The target is the SpoIIAA-like protein from Pedobacter.

Target sequence: MINHTCTDLFYPLNISLSYGQVSPEDYLRVLSHYGKWLDREQPYALLNIRNEASFENTPGLGKMAKGWMQKYLPLLQQYEQGIALVVPESRYEKVCKTNFEEISAGACKVFIHTDEALAWLAEGGLKSLEGFNKWKAVKEYLKINSYE

Starting binder: GLEEFSKEQQRLIYAYIIGALLMMGDYDDALEIAKEVERAGLYTQNARLDKYVDLVDKWAEENQ

Co-folded model of the target and the binder:
């Protein structure tokens, strides 16, 4: 039902939920949200949760990614401090092999379980999340917007 | 396009693109970008981009 949802309601923790195959229109909308987050020019961390269907190939996304990255790479490197990525168990090993650990000072860590991702974000030493205390509200948001 | 950027900037942009496509499981588009990197003369065997190009090439090899 819900394909893709982006929210900065809990800024500086931004959340992206990728449920279902990503259409080109969904991808453009997600990139627009990411751009707006970066245009704030303020540090943030990202929680991204993906289900199995989100890994289905959608041709043509590479061209859109290229255009977006040309515009936003400098801001991305400066303001996106870390990513907690939650994926299905079946995808874990492949996603871990493709993690961009060498991209700037930002941290990216892959999880199978959302609670582990939230624990890592709370404990990970990310300056943007220092003093962040909305974890209960985040968990409620994730339950309401969980995949089916 | 990317010709407006220095070669170092182009390599970094391409590395981010390939990494994102691999994270999405979009291996077909990742392979096309890797070929574009090679055609542009940006593969140097000792840059961050080279790791992603090598991963994509290995994946393509294994799926023949």
């Amino acid at each position: 039902m819900i394909n893709h949802t982006c929210t900065d309601l809990f800024y500086p923790l931004n959340i992206s939920l990728s449920y279902g195959q990503v259409s080109p229109e969904d991808y453009l909308r997600v990139l627009s949200h990411y751009g707006k987050w970066l245009d704030r020019e303020q540090p943030y961390a990202l929680l991204n949760i993906r289900n199995e269907a989100s890994f289905e190939n959608t041709p043509g996304l590479g061209k859109m990614a290229k255009g977006w990255m040309q515009k936003y790479l400098p801001l991305l490197q400066q303001y996106e401090q870390g990513i907690a990525l939650v994926v299905p168990e079946s995808r874990y090993e492949k996603v871990c092999k493709t993690n961009f650990e060498e991209i700037s000072a930002g941290a990216c860590k892959v999880f199978i379980h959302t609670d582990e991702a939230l624990a890592w974000l709370a404990e990970g030493g990310l300056k943007s999340l220092e003093g962040f205390n909305k974890w209960k509200a985040v968990k409620e948001y994730l339950k309401i917007n969980s995949y089916e | 396009g990317l010709e407006e950027f220095s070669k170092e900037q182009q390599r970094l942009i391409y590395a981010y693109i390939i990494g994102a496509l691999l994270m999405m499981g979009d291996y077909d588009d990742a392979l096309e970008i890797a070929k574009e990197v090679e055609r542009a003369g940006l593969y140097t065997q000792n840059a961050r981009l080279d790791k992603y190009v090598d991963l994509v090439d290995k994946w393509a090899e294994e799926n023949q």

All structures and effects on binding here are computational predictions, not measurements.

## Variant 1

Tyr16Asn/Asp29Trp, in the binder's first and second helices, ranks lower than the starting design, which remains the template. Neither binder is placed reliably on the target, so contacts cannot explain the difference.

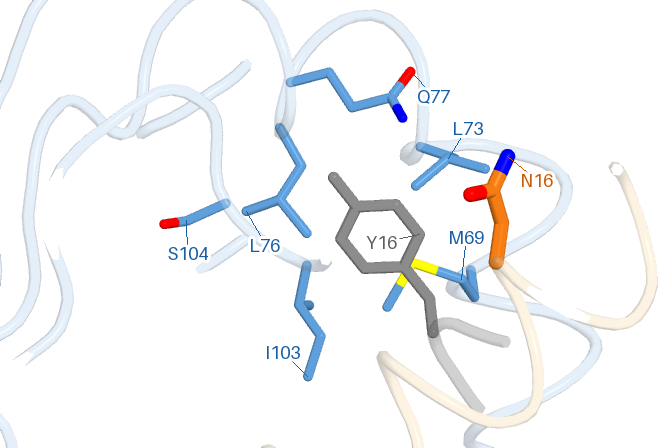
Tyr16Asn near target Met69, Leu73 and Leu76, with the old side chain gray, the new one orange and target residues blue. Dashes in these pictures mark polar contacts in a single prediction; a bond that most other predictions lack is treated as absent in the text.

## Variant 2

Ile17Leu/Met23Glu/Tyr52Glu is expected to reduce affinity and is dropped. It trades two hydrophobic side chains for acids in helices 1 and 3, but the binding mode remains too uncertain to interpret.

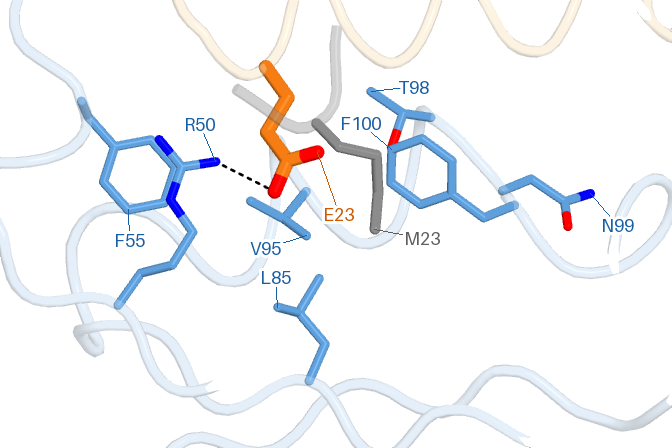
Met23Glu with target Arg50, Leu85 and Phe100.

## Variant 3

Asp26Asn/Tyr27Trp ranks far higher and becomes the template. The binder now has a well-defined pose: its loop residue Asn26 hydrogen-bonds to the backbone of target Thr58, and Trp27, opening helix 2, rests against target Thr98. Removing a charge and enlarging the ring could both help, but their contributions are not separated.

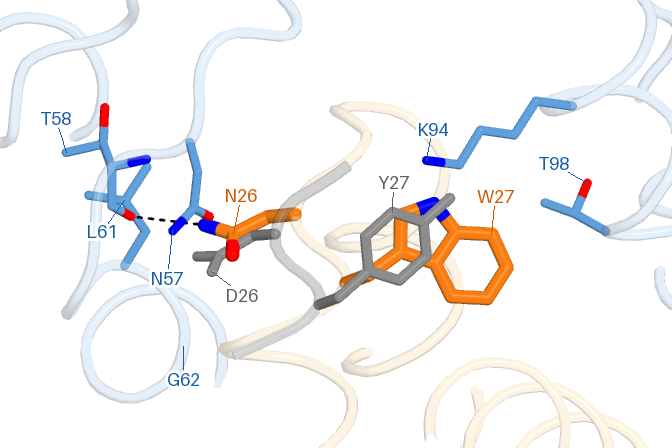
Asp26Asn/Tyr27Trp with target Asn57, Thr58 and Thr98.

## Variant 4

Asn26Arg/Asp28Lys is predicted to weaken binding greatly and is not kept. Arg26 retains the bond to target Thr58 and also reaches Val22 and Leu61. However, Lys28 loses a hydrogen bond to target Asn57, and binder Asp29 lets go of target Gly62. The two long, positive side chains may disturb the fit along this target loop.

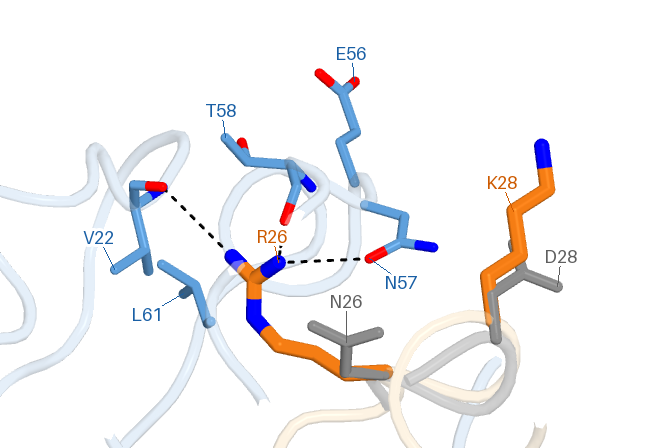
Asn26Arg/Asp28Lys with target Val22, Asn57 and Thr58.

## Variant 5

Leu12Phe/Ile17Gln ranks far lower, so the template stands. On helix 1, Leu12 lies against target Leu73 and Gln77, and Ile17 against target Ala65, Lys66 and Met69. The variant has no dependable pose, perhaps because a bulky ring or a long polar side chain fits poorly between the helices.

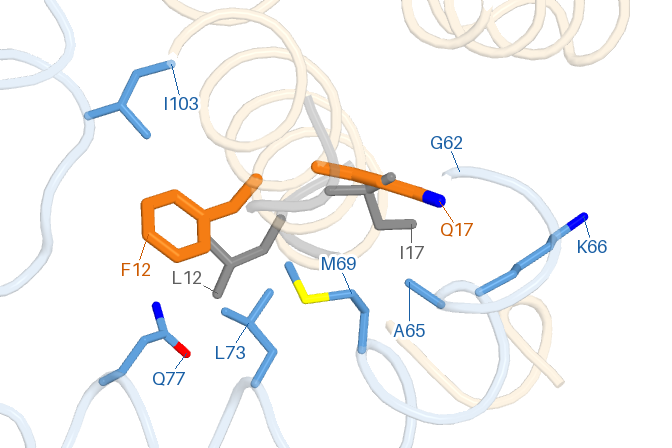
Leu12Phe/Ile17Gln with target Ala65, Met69 and Leu73.

## Variant 6

With Leu2Ala/Leu22Lys/Met23Gln, expected affinity falls sharply, and the mutations are discarded. In the template, Leu2 meets target Lys66 and Gln70, Leu22 meets target Thr98 and Phe100, and Met23 meets target Ile83, Phe100 and Cys108. The pose becomes uncertain, plausibly because several hydrophobic contributions go at once.

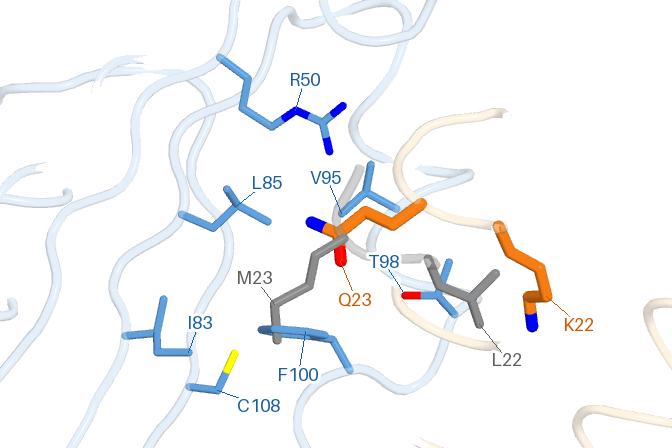
Leu22Lys/Met23Gln with target Ile83, Thr98 and Phe100.

## Variant 7

Ile17Thr/Asp29Glu/Glu32Lys is expected to enhance affinity, and all three mutations carry forward. The smaller Thr17 keeps target Ala65 and Lys66 but gives up Met69. Glu29, like the aspartate, bonds to the target backbone from Gly60 to Gly62, where a helix begins, typically a good place for a carboxylate. Binder position 32 makes no lasting contact either way.

Elsewhere, binder Ile13 gains target Gln70, Leu21 gains target Leu61, and Trp27 gains a backbone hydrogen bond to target Asn57, while binder Leu12 and Asp28 lose interactions. This suggests a resettled interface, with no single mutation clearly responsible.

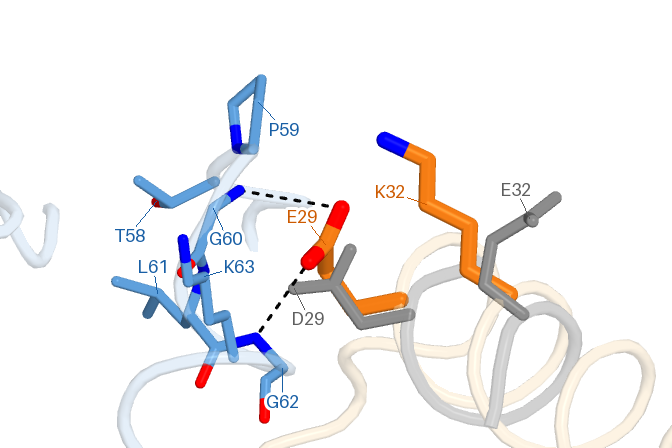
Asp29Glu/Glu32Lys with target Thr58 through Lys63.

## Variant 8

Leu21Ile/Arg48Phe ranks about level with the template and is not adopted. Ile21 covers target Leu61, Gly62 and Ala65 just as leucine does. Phe48 only grazes target Glu102, giving up the arginine's packing and hydrogen bond with target Ile103, so those interactions seem dispensable.

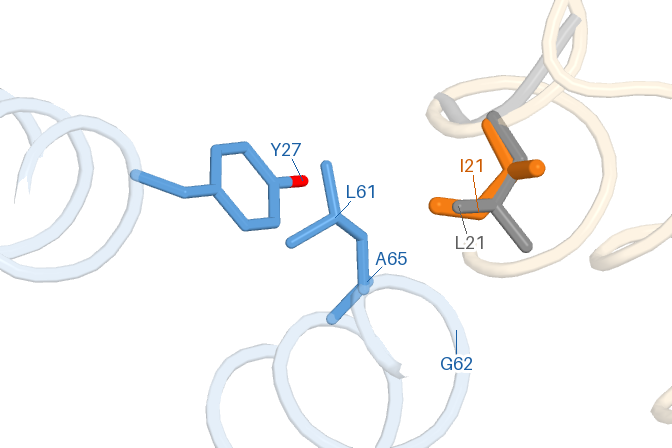
Leu21Ile with target Leu61, Gly62 and Ala65.

## Variant 9

Leu12Ile/Ile13Val/Met23Arg leaves predicted binding essentially unchanged, and the template stays. Ile12 and Val13 both settle against target Leu73, while Arg23 keeps target Leu85 but loses Ile83 and Phe100. Gains and losses may cancel, with arginine's aliphatic stem partly standing in for methionine.

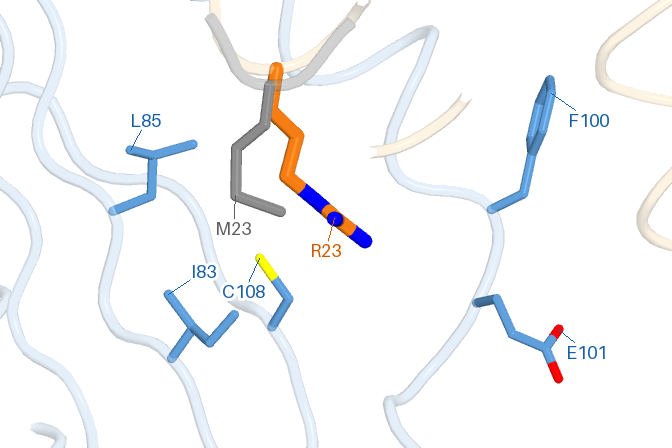
Met23Arg with target Ile83, Leu85 and Phe100.

## Variant 10

Ile13Pro/Glu29Val is predicted to weaken binding severely and is rejected. The binder can no longer be placed with confidence. Proline probably distorts helix 1 where Ile13 meets target Met69 and Gln70, and valine's side chain cannot replace the glutamate's hydrogen bonds to target Gly60 through Gly62. Either might suffice.

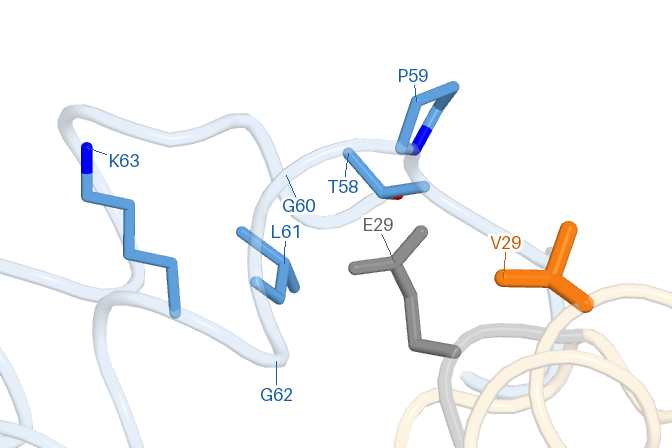
Glu29Val, overlaid on the template's pose, with target Gly60, Leu61 and Gly62.

## Variant 11

Ala40Lys/Leu55Ile ranks higher and is the new template. Binder position 40 has no persistent target contact before or after, and Ile55 touches target Thr98 as leucine does. Binder Tyr16 picks up target Gln77 and Lys51 picks up target Ile103, while Arg48 loses its hydrogen bond there. The mutated residues' own contacts do not explain the gain.

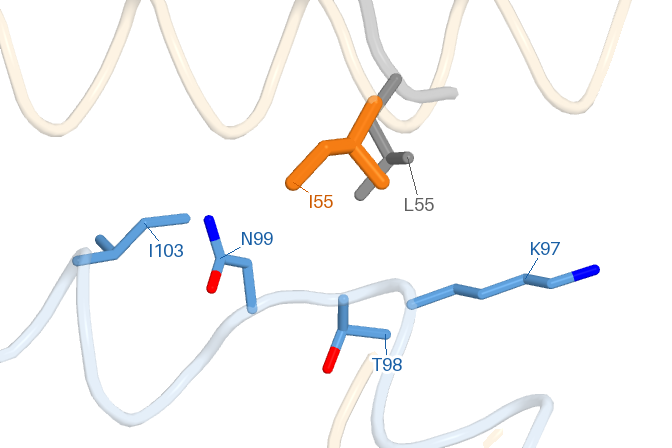
Leu55Ile with target Lys97, Thr98 and Asn99.

## Variant 12

For Thr17Asp/Glu29Arg/Arg48Phe, the prediction is much weaker binding, and the template is retained. No reliable pose survives. Asp17 would put a charge against target Ala65, and Arg29 reverses the charge facing the backbone amides around target Gly60. Both are likelier culprits than Phe48, which is tolerated in variant 8.

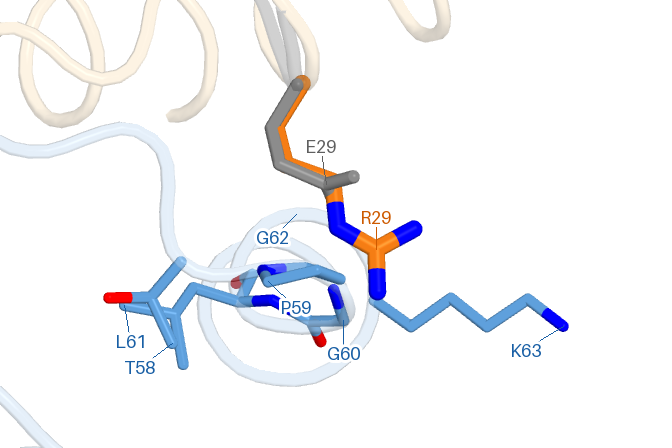
Glu29Arg, overlaid on the template's pose, with target Pro59 through Gly62.

## Variant 13

Leu21Asn/Asp28Ile/Ile55Tyr ranks far lower and is set aside. Asn21 only brushes target Leu61, Gly62 and Ala65, a nonpolar patch that leucine covers. Ile28 loses the backbone hydrogen bond to target Asn57, while Tyr55 keeps target Thr98 and adds Lys97 and a bond to the Lys94 backbone. Poor packing at binder position 21 is a plausible cause, though it is not isolated.

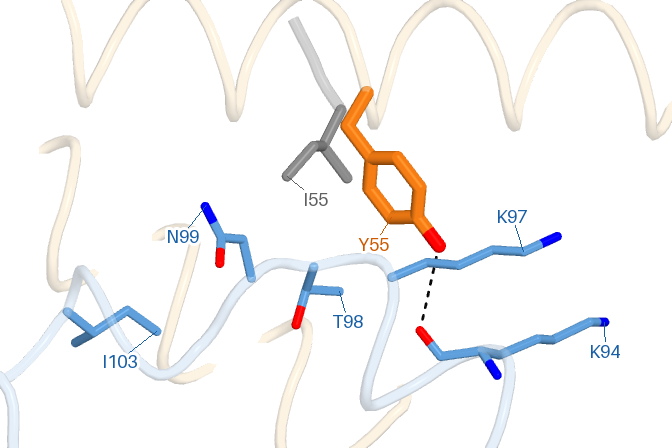
Ile55Tyr with target Lys94, Lys97 and Thr98.

## Variant 14

Phe5Tyr/Asp28Phe makes little difference to expected affinity and is not carried forward. Tyr5 exchanges packing against target Gln70 for a hydrogen bond to its backbone. Phe28 preserves both the packing and the backbone bond to target Asn57, suggesting that an acid is unnecessary here.

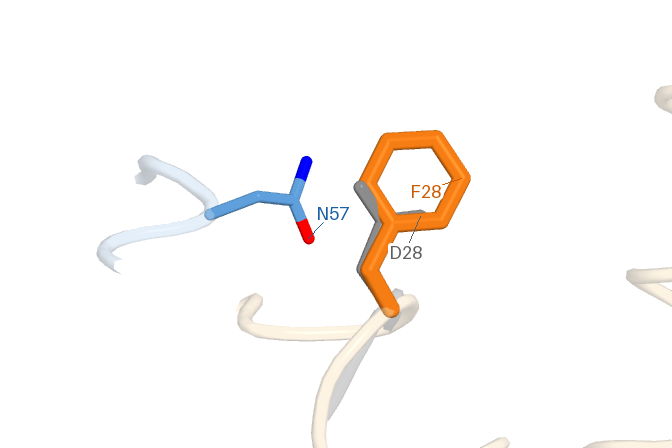
Asp28Phe with target Asn57.

## Variant 15

Glu29Gln/Tyr52Glu is expected to reduce affinity substantially, leaving the template in place. Neutral Gln29 still bonds to target Gly60 and Gly62 but no longer to Leu61. Where Tyr52 lies against target Phe100 and Ile103, Glu52 scarcely reaches Ile103. Both a looser hold on the backbone and an acid facing hydrophobic residues may contribute.

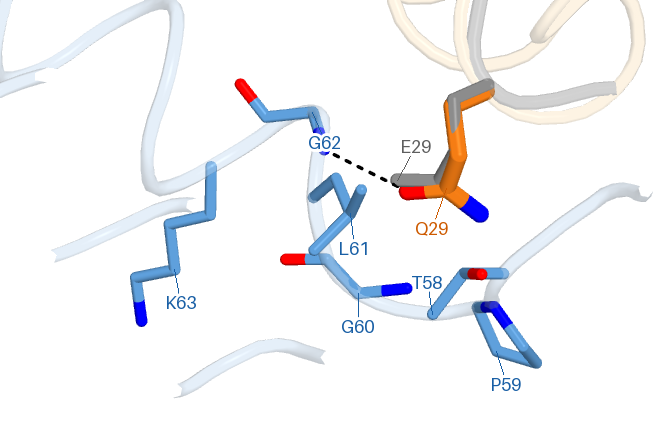
Glu29Gln with target Gly60, Leu61 and Gly62.

## Variant 16

Thr17Val/Asn26Asp/Trp27Tyr ranks far below the template and is dropped. Val17 regains target Met69, and Asp26 keeps the asparagine's contacts with target Asn57 and Thr58. Binder Tyr27, however, loses target Thr98 and the backbone bond to Asn57. This reversal agrees with variant 3. The contacts point toward the tryptophan, although the restored charge at position 26 could also matter.

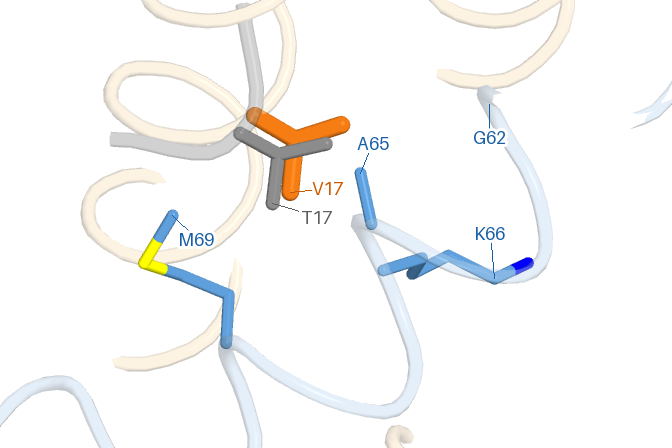
Thr17Val with target Ala65, Lys66 and Met69.

## Variant 17

Leu12Glu/Tyr16Ile is predicted to weaken binding and is not kept. Ile16 holds target Met69, Leu73 and Leu76 but lacks the tyrosine's reach to Gln77. Glu12 sits against target Leu73, which leucine only skims. The smaller footprint or the charge beside a nonpolar residue could account for the decline.

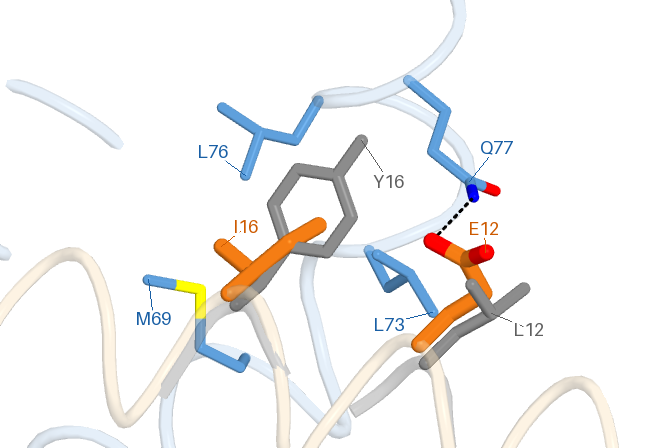
Leu12Glu/Tyr16Ile with target Met69, Leu73, Leu76 and Gln77.

## The final design

The best design overall is variant 11, which ranks far above the start and carries Ile17Thr/Asp26Asn/Tyr27Trp/Asp29Glu/Glu32Lys/Ala40Lys/Leu55Ile.

Final binder: GLEEFSKEQQRLIYAYTIGALLMMGNWDEALKIAKEVERKGLYTQNARLDKYVDIVDKWAEENQ

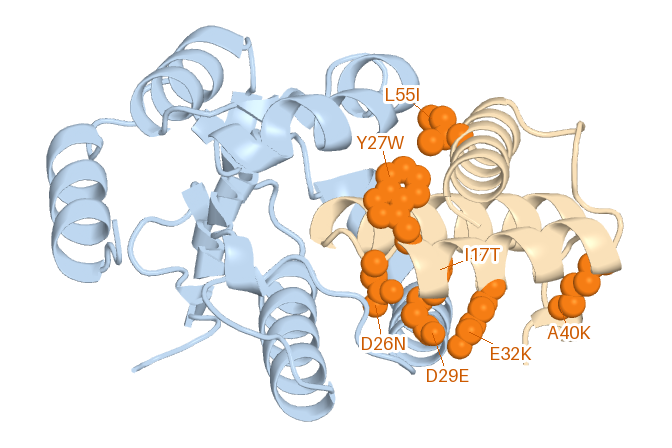
The final complex, with the target pale blue, the binder pale orange and side chains that differ from the start as orange spheres.

## What the target wants

Since every variant combines mutations, preferences at single positions are inferences. The predictions favor an unbroken, largely nonpolar first helix. Binder Ile13 and Tyr16 cover target Met69 and Leu73, a compact Thr17 faces target Ala65, and leucine or isoleucine at 21 covers target Leu61. Binder Leu22 and Met23 meet the patch around target Phe100, though arginine is tolerated at 23 in one combination.

Along the target's Asn57 to Gly62 stretch, they favor the binder pair Asn26 and Trp27, with an acid at 29 to accept backbone hydrogen bonds. On helix 3, they favor aromatic Tyr52 against target Phe100 and Ile103 and an aliphatic residue at 55 against target Thr98. In the final model, binder Glu36 and Lys51 add salt bridges to target Lys66 and Glu102, respectively.

Binder positions 28 and 48 can each accommodate phenylalanine. The predictions disfavor combinations that put proline at 13, remove the ring at 16, place glutamine or aspartate at 17, make 21 or 22 polar, replace Asn26 or Trp27, remove the acid at 29, or introduce one at 52.